The target is an FHA domain-containing protein from Bacteroidales, possibly one domain of it: MAKTSGSNGGLPNGDSNYKGKVGKLEPLASIKNPKVYKTVKESISRFHSVLGVRQKDIKIGQLEAGTGGVHISQNGVSKQVVLNKSVFNGKNTTTQSVAKWAEKGYKSGHLTKTNKPVAHIVTHELAHATWNNHLTSPNAKAASKSINSLYKKWGNDKSKQGYGKYAKTNVNEFWAEVCTKAVHGKADKYTKAAKDIIKKYKL

The starting design is a 71-residue minibinder: MSPDDKIEVSILALPSPDPSSLPGGTFQIDVNGNVLSASPADPEERRLFEARRRLYRRAVRDLVENLRREE

The predicted pose of the binder on its target:
Amino acid sequence: MAKTSGSNGGLPNGDSNYKGKVGKLEPLASIKNPKVYKTVKESISRFHSVLGVRQKDIKIGQLEAGTGGVHISQNGVSKQVVLNKSVFNGKNTTTQSVAKWAEKGYKSGHLTKTNKPVAHIVTHELAHATWNNHLTSPNAKAASKSINSLYKKWGNDKSKQGYGKYAKTNVNEFWAEVCTKAVHGKADKYTKAAKDIIKKYKL
Amino acid sequence: MSPDDKIEVSILALPSPDPSSLPGGTFQIDVNGNVLSASPADPEERRLFEARRRLYRRAVRDLVENLRREE
């Protein structure tokens, strides 16, 4: 339909649904609210200490509405985690507003419930840096069979053990959600298996 | 950045009826921002992704450009 090309009352022509672009990337220290900054830093530290994994650089950047964060890799190498500026460093951002983002996901059943809603986005994205099915490090390759097997086992488990619907998207999102639960949620057989896989394959 | 480079983007998003919102999922793109493959969060979001491929291309291309500036 050519409606967008001939109308001033609708969206712009062509790529009209895109309302913004990723802005300049900023360091975590750009977070103005000191409690938000502190909580994000503590979440990163806890992620690395609980899982025994390597540090990953994290930046703040403007992302699309509804997006909490992204993980970016290039040619199978993890490169960047970006947290959405609108969520973590908007004009009115507080720890309560960041928590509300994840709590909306908990209420709808989209996200896996944890005890640390402020930490959910950052932890989820950091988990992608440990493993995704497209990462090519020897350790990530070695872990792939075990992680895919765990995903299939979980997929066949009728109880789903309290995981959100987003975990069903693909094995990568399951991995990110199980790691998030391992750090911030109630332990279960899947979080325990995930920790064992990380340790065994030195992810 | 080489012309053959492939970028993978994993997007964490809440579901939204807003047509300008990107669904969550995993997306493979080339250096020009073309989406080579996508694994959206659910079947309905997959249909929305197909309808919005140009939006994804621009949003993801901006991410790639910002990565190059950080190098």
């Amino acid at each position: 339909m050519a409606k967008t090309s001939g109308s001033n009352g609708g969206l712009p022509n062509g790529d009209s649904n895109y309302k913004g672009k990723v802005g300049k990337l900023e360091p975590l220290a750009s977070i103005k609210n000191p409690k938000v900054y502190k909580t994000v830093k503590e979440s990163i530290s806890r992620f690395h200490s609980v899982l025994g994994v390597r540090q990953k650089d994290i930046k703040i950047g403007q992302l699309e509405a509804g997006t909490g964060g992204v993980h970016i890799s290039q040619n199978g190498v993890s490169k960047q985690v970006v947290l959405n500026k609108s969520v973590f460093n908007g004009k009115n951002t507080t720890t309560q507003s960041v928590a509300k983002w994840a709590e909306k996901g908990y209420k709808s059943g989209h996200l896996t419930k944890t005890n640390k809603p402020v930490a959910h986005i950052v932890t989820h994205e950091l988990a992608h840096a440990t493993w995704n099915n497209h990462l090519t490090s020897p350790n990530a390759k070695a872990a792939s069979k075990s992680i895919n097997s765990l995903y299939k086992k979980w997929g066949n488990d009728k109880s789903k053990q309290g995981y959100g619907k987003y975990a069903k998207t693909n094995v990568n999102e399951f991995w990110a959600e199980v790691c998030t639960k391992a750090v911030h949620g109630k332990a279960d057989k899947y979080t325990k298996a995930a920790k064992d896989i990380i340790k065994k394959y030195k992810l | 950045m080489s012309p053959d480079d492939k970028i993978e983007v994993s997007i964490l998003a809440l579901p939204s009826p807003d047509p300008s919102s990107l669904p969550g999922g995993t997306f493979q793109i080339d250096v020009n921002g073309n989406v080579l493959s996508a694994s959206p969060a659910d079947p309905e979001e997959r249909r929305l992704f197909e309808a919005r491929r140009r939006l994804y291309r621009r949003a993801v291309r901006d991410l790639v450009e910002n990565l190059r500036r950080e190098e």

The site centers on a target strand running from Gly68 to Gln74, which pairs with the binder's first strand through backbone hydrogen bonds. Beside it, target Trp101, Ile121, His124 and Tyr166 form a largely nonpolar pocket. The binder's second helix lies against a target loop spanning Asp15 to Leu25.

All structures here are predictions, and every outcome comes from scoring their interfaces, not from measurement. Each round mutates the baseline, the best design so far, and is compared with it.

## Round 1: Ser10Phe/Ala13His

Both mutations fall in the binder's first strand. Ser10 pairs with target His71 and rests against His128, while the backbone of Ala13 hydrogen-bonds to target His110.

The pair is predicted to weaken binding, so the baseline stays. Phe10 keeps the pairing but now lies against target His71, Asn132 and Leu135, and His13 loses the His110 bond. The binder also shifts, which suggests that at least one ring is too bulky for its place.

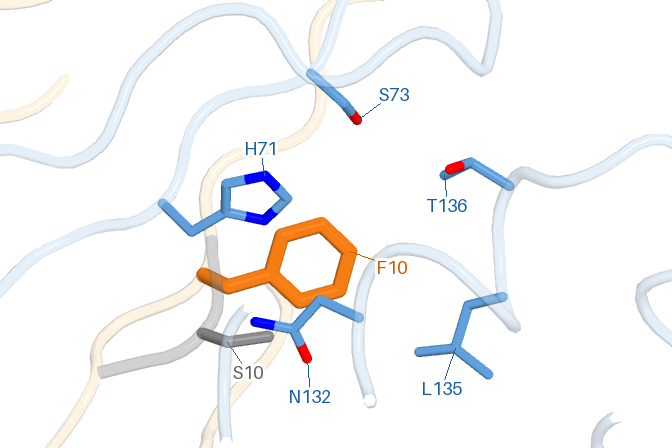
Ser10Phe near target His71, Asn132 and Leu135, with the old binder laid onto the new pose (old side chain gray, new one orange, target residues blue). Only one of the repeated predictions is pictured each time, with dashes for its possible hydrogen bonds; the discussion ignores those that don't recur across predictions.

## Round 2: Arg54Ile/Leu55Met

On the binder's second helix, Arg54 only grazes target Gly14 and Asp15, and Leu55 leans on target Tyr18.

Predicted binding is about the same, and neither mutation is kept. Ile54 has no lasting contact, while Met55 spreads across target Gly14, Asn17 and Tyr18. Touching more of this loop brings no evident gain.

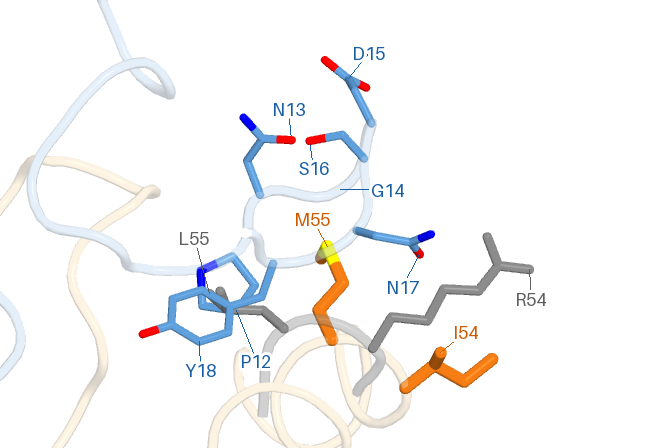
Arg54Ile/Leu55Met beside the target loop from Pro12 to Tyr18.

## Round 3: Glu8Lys/Leu55Phe

Binder Glu8 pairs with target Ser73 and lies against His134. Binder Leu55 contacts target Tyr18.

Together the mutations are predicted to destabilize the complex greatly. Lys8 keeps the pairing but leaves His134, and Phe55 touches target Tyr18 and Glu64. Farther off, binder Leu12 loses target Trp101, and binder Leu14 loses target Lys104 and Leu111. The charge reversal may unsettle the strand and its leucines, though it is not tested alone.

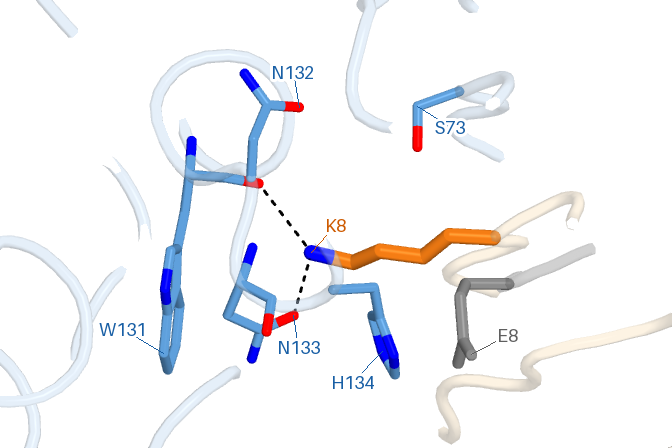
Glu8Lys with target Ser73 and Trp131 through His134.

## Round 4: Asp4Gly/Leu22Trp/Leu67Ile

Binder Asp4 brushes target Asn75, the loop residue Leu22 touches target Glu64, and Leu67, on the second helix, sits against target Ile72 and Gln80.

The score is essentially unchanged, as is the baseline. Gly4 makes no persistent contact, Trp22 adds target Leu63, and Ile67 keeps both partners. Position 67 seems content with either branched nonpolar side chain.

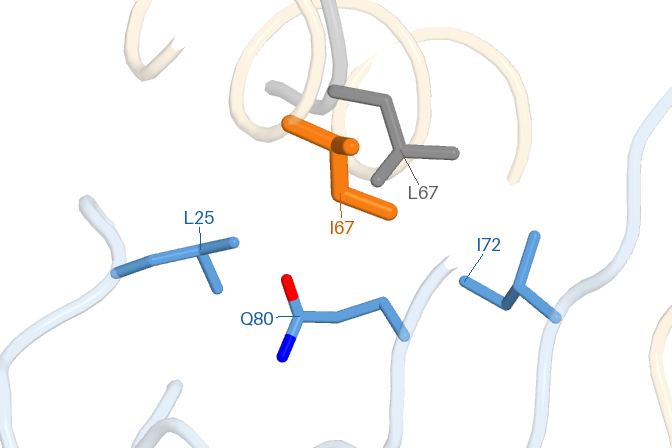
Leu67Ile among target Leu25, Ile72 and Gln80.

## Round 5: Thr26Val/Leu55Ile

Thr26, in the binder's second strand, hydrogen-bonds to target Asn170. Binder Leu55 rests on target Tyr18.

These mutations are predicted neither to strengthen nor to weaken binding, and are dropped. Val26, lacking a hydroxyl, gives up the bond and lies against target Glu173. Ile55 touches target Gly14, Asp15 and Tyr18. The lost bond may be dispensable, or offset by a new one between binder Glu8 and target Asn172.

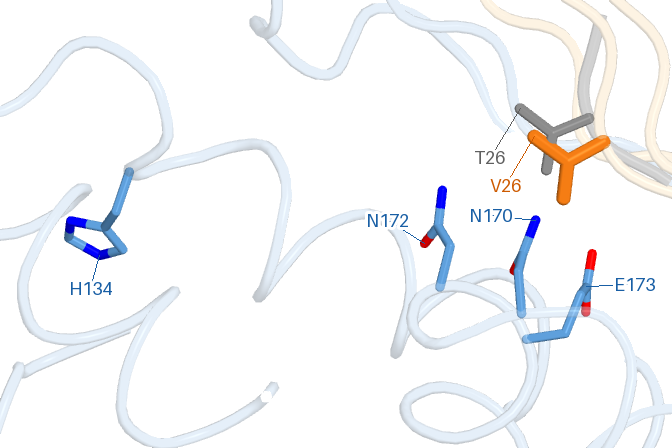
Thr26Val near target Asn170, Asn172 and Glu173.

## Round 6: Arg54His/Leu55Phe

Binder Arg54 skims target Gly14 and Asp15, next to the contact between binder Leu55 and target Tyr18.

By the score, this variant is level with the baseline, which stays. His54 holds no regular contact, and Phe55 remains on Tyr18. Since phenylalanine is tolerated here, Glu8Lys becomes the likelier cause of the loss in round 3.

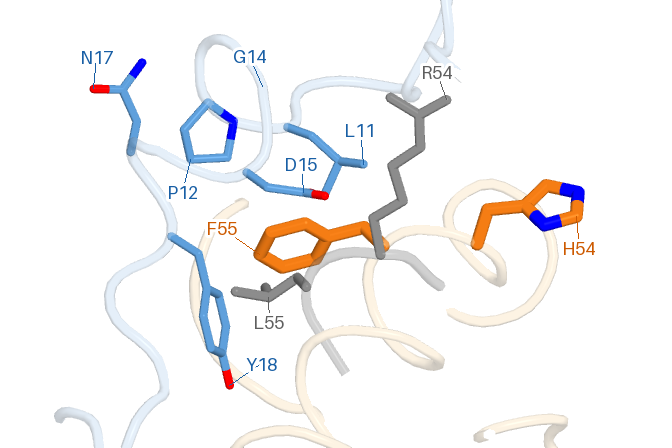
Arg54His/Leu55Phe facing target Gly14, Asp15, Asn17 and Tyr18.

## Round 7: Leu12Tyr/Thr26Ile

Binder Leu12 pairs with target Gly68 and Gly69 and fills the pocket of Trp101, Ile121, His124 and Tyr166. Binder Thr26 bonds to target Asn170.

The variant is inferior by the score. Tyr12 keeps the backbone bonds but trades target Trp101 and Ile121 for His128, and binder Leu14 loses target Lys104 and Leu111. Ile26 only grazes target Asn172. As valine was tolerated at 26, the likelier problem is that tyrosine fits the pocket poorly.

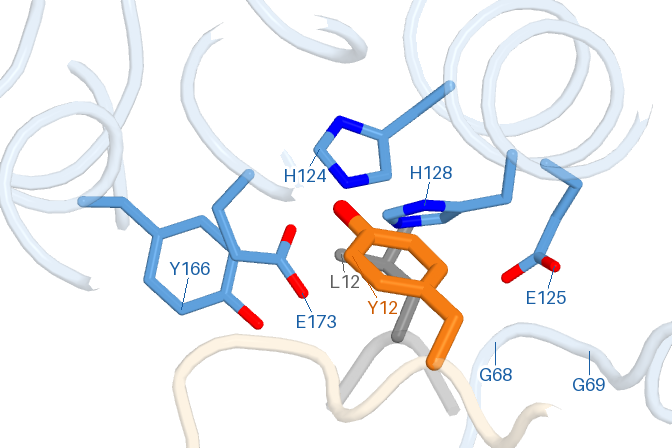
Leu12Tyr with target Gly68, Gly69, His124, His128 and Tyr166.

## Round 8: Ser10Asn/Leu12Lys/Arg58His

Binder Ser10 contacts target His71 and His128, and binder Leu12 occupies the pocket. On the second helix, Arg58 lies against target Tyr18 and forms a salt bridge with Asp15.

Binding is predicted to weaken sharply. Asn10 keeps serine's contacts, but Lys12 loses target Trp101 and Ile121 and touches Glu125. His58 loses the salt bridge, and the binder shifts. A charge in a nonpolar pocket is a plausible cause, though three simultaneous mutations leave that uncertain.

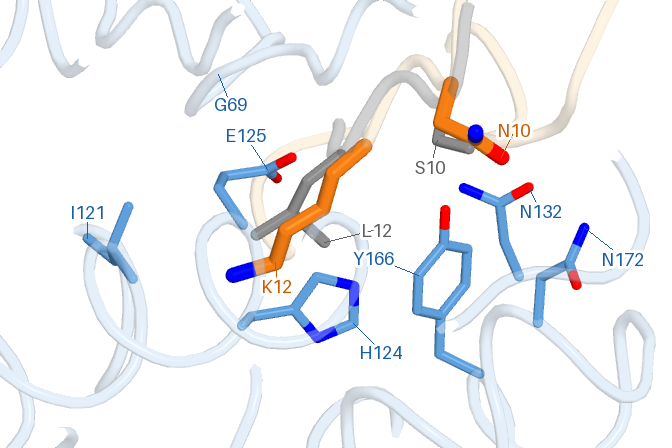
Ser10Asn/Leu12Lys near target Ile121, His124, Glu125, Tyr166 and Asn172.

## Round 9: Lys6Glu/Arg58Asn/Ala59Ile

Binder Lys6 holds target Asn75 through its backbone. Binder Arg58 bridges to target Asp15, and both it and Ala59 touch target Tyr18.

The predicted stability of the complex hardly moves, and the baseline stands. Glu6 keeps the backbone bonds, which do not rely on side-chain charge. Asn58 loses the salt bridge, and Ile59 contacts target Glu64. The bridge thus looks dispensable, pointing further toward Lys12 in round 8.

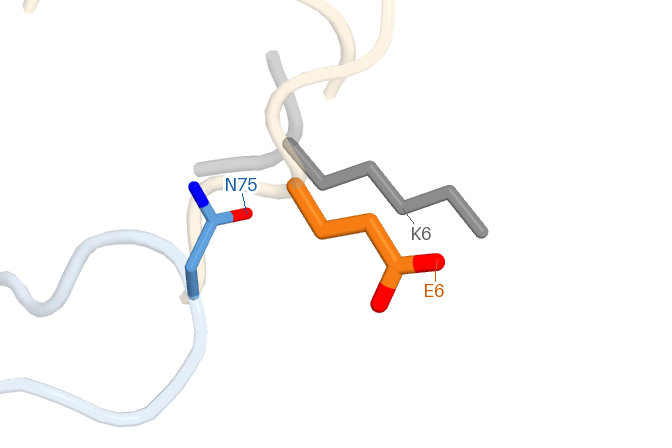
Lys6Glu beside target Asn75.

## Round 10: Ser10Gln/Ile11Gly/Gly25Leu

Binder Ser10 pairs with target His71, and Ile11 lies on target Val70. The backbones of binder Ile11 and Gly25 both hydrogen-bond to target Tyr166.

This design is far inferior by the score. It cannot be placed reliably on the target, so its contacts are unknown. Glycine may loosen the strand while removing the Val70 contact, and leucine may crowd position 25, but their effects cannot be separated from that of Gln10.

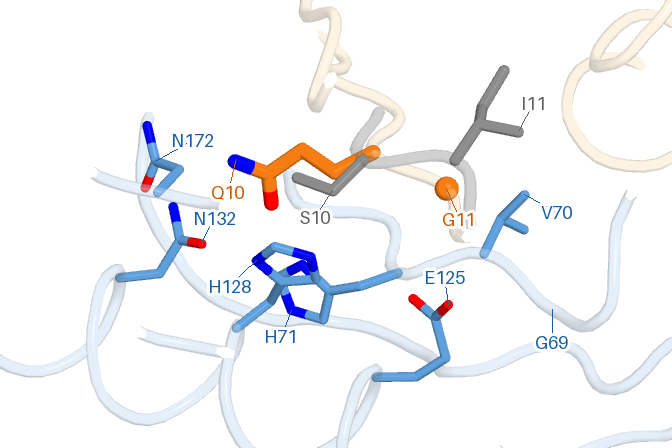
Ser10Gln/Ile11Gly with target Gly69, Val70, His71 and His128.

## Round 11: Ala59Leu/Glu71Ser

Binder Ala59 sits against target Tyr18, and the terminal Glu71 brushes target Gln74.

No real change in binding is predicted, so neither is kept. Leu59 only skims target Tyr18, Val22 and Leu63, and Ser71 has no stable partner. The salt bridge from binder Arg58 disappears again, with little apparent cost.

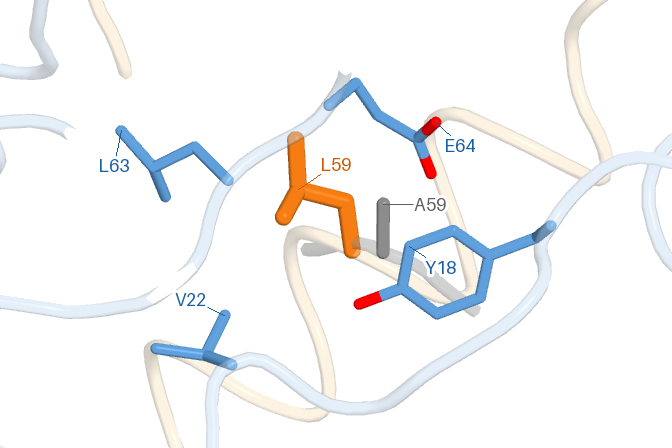
Ala59Leu near target Tyr18, Val22, Leu63 and Glu64.

## Round 12: Pro40Phe/Leu55Phe

Pro40, in a binder loop, grazes target Thr169, while binder Leu55 leans on target Tyr18.

The pair is predicted to stabilize the complex and becomes the new baseline. Both phenylalanines have much the same contacts as their predecessors, but binder Ser39 now rests on target Thr169, and binder Asn66 on target Val22. Because Phe55 brought no gain in round 6, replacing the proline may be what helps, perhaps by letting its loop settle. The contacts do not establish this.

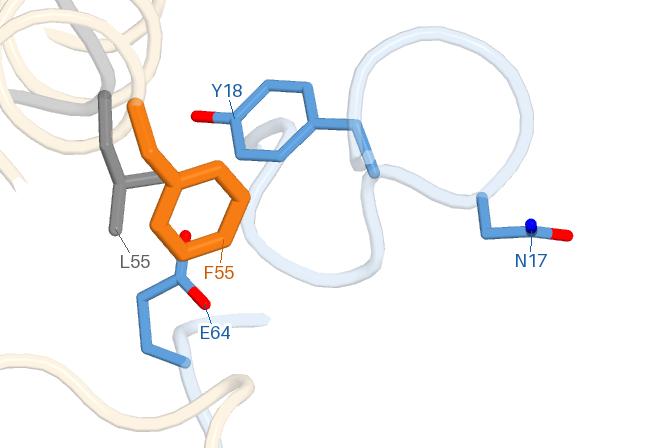
Leu55Phe with target Asn17, Tyr18 and Glu64.

## Round 13: Ser10Asp/Ser20Asn/Gln28Leu

Binder Ser10 pairs with target His71 and touches His128. Binder Ser20 brushes target Lys19, Glu64 and Ala65, and Gln28 has no consistent contact.

The result is superior by the score, and all three mutations join the baseline. Asp10 keeps the old contacts and adds hydrogen bonds to target His71 and Asn172, despite the like charge of target Glu173 nearby. Asn20 stays marginal, and Leu28 makes no lasting contact. A short carboxylate accepting two new bonds is the likeliest explanation, although it is not isolated.

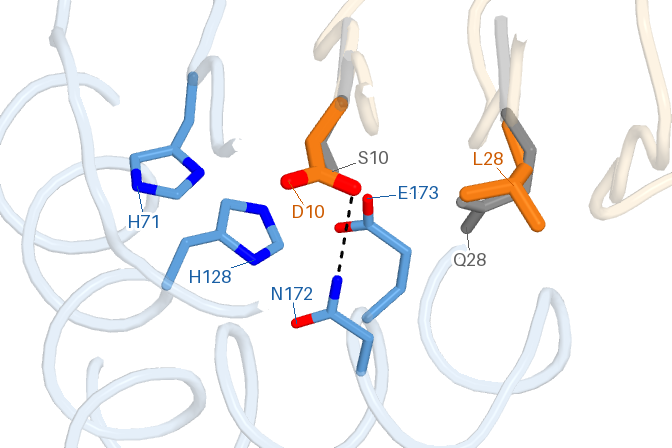
Ser10Asp/Gln28Leu, with target His71, His128, Asn172 and Glu173.

## Round 14: Leu12Ala/Glu71Asp

Binder Leu12 fills the pocket beside target Trp101 and Ile121, whereas binder Glu71 now just grazes target Gln80.

The mutations are predicted to destabilize the complex severely, and no dependable binding position emerges. Position 71 tolerated serine earlier, so the probable cause is that alanine leaves the pocket largely empty.

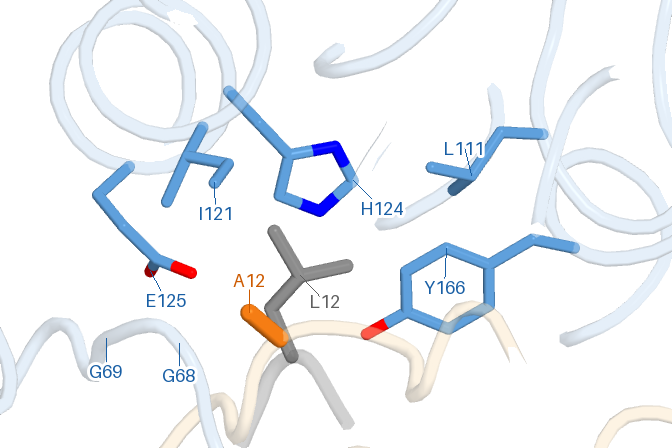
Leu12Ala with target Leu111, Ile121, His124 and Tyr166.

## Round 15: Ile11Leu/Asn32Asp/Glu65Asp

Binder Ile11 lies on target Val70, its backbone bonded to Tyr166. Binder Asn32 and Glu65 have no regular target partners.

These conservative-looking mutations are predicted to weaken binding greatly. Leu11 keeps both contacts and adds target Thr67, and the aspartates stay off the interface. Binder Val9 loses target Ile72, and binder Ser39 loses target Thr169, but the contacts do not explain so large a drop. Leucine favors strands less than isoleucine, and aspartate favors helices less than glutamate, so the binder's own structure may suffer.

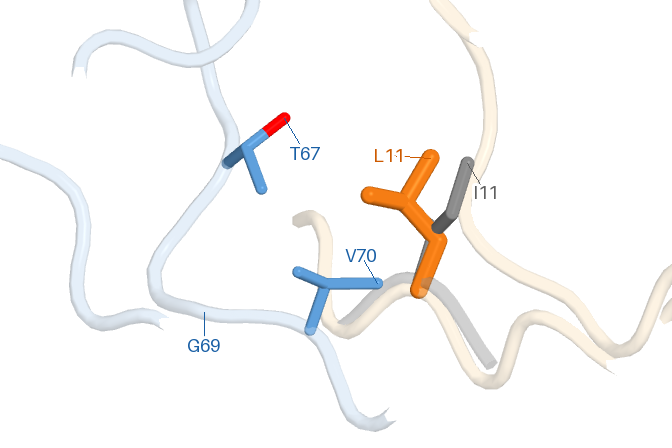
Ile11Leu beside target Thr67, Gly69 and Val70.

## Round 16: Ser2Asn/Lys6Pro

Binder Ser2 makes no sustained contact, and the backbone of Lys6 bonds to target Asn75.

The variant is inferior by the score and is not kept. Asn2 and Pro6 only brush target Gln74 and Asn75, and the binder shifts, with its Pro3 and Asp5 bonding to target Gln74. Proline has no backbone NH to donate, which may explain why it breaks a pairing that glutamate preserved.

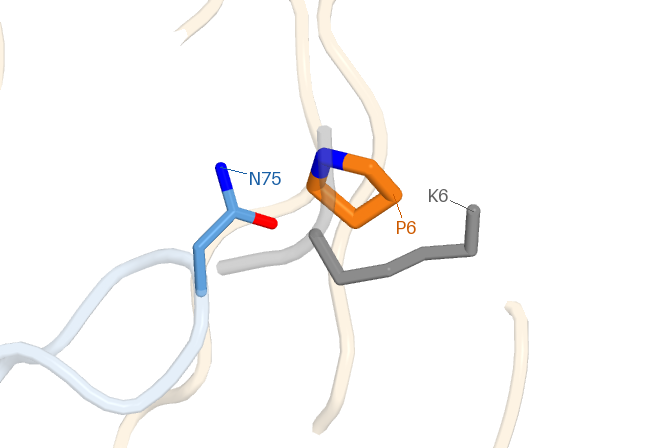
Lys6Pro beside target Asn75.

## The final design

The best design comes from round 13 and carries Ser10Asp/Ser20Asn/Gln28Leu/Pro40Phe/Leu55Phe: MSPDDKIEVDILALPSPDPNSLPGGTFLIDVNGNVLSASFADPEERRLFEARRRFYRRAVRDLVENLRREE

It is far superior to the start by the score, and its interface is predicted with confidence.

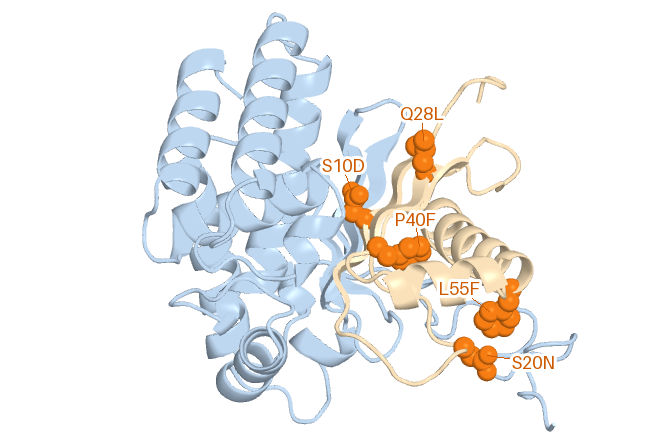
The whole final complex, with the target pale blue, the binder pale orange and the side chains that differ from the start as orange spheres.

The predictions favor a binder whose residues 6 to 14 keep their backbone bonds along target Gly66 to Asn75. Leucine at binder position 12 suits the pocket of target Trp101, Ile121, His124 and Tyr166, with binder Leu14 alongside against target Trp101, Lys104 and Leu111. Position 11 does best with isoleucine over target Val70, position 10 with aspartate bonding to target His71 and Asn172, and position 8 with glutamate.

The binder's second helix is more permissive, accepting several nonpolar side chains at 55 and 59 and either leucine or isoleucine at 67. Phenylalanine at 40 is favored together with Phe55, for uncertain reasons.

The predictions argue against tyrosine, lysine or alanine at binder position 12, lysine at 8 and proline at 6. Designs with rings at 10 and 13, or with Ile11 replaced, also fare poorly. All of these came with other mutations, so each warning remains an inference.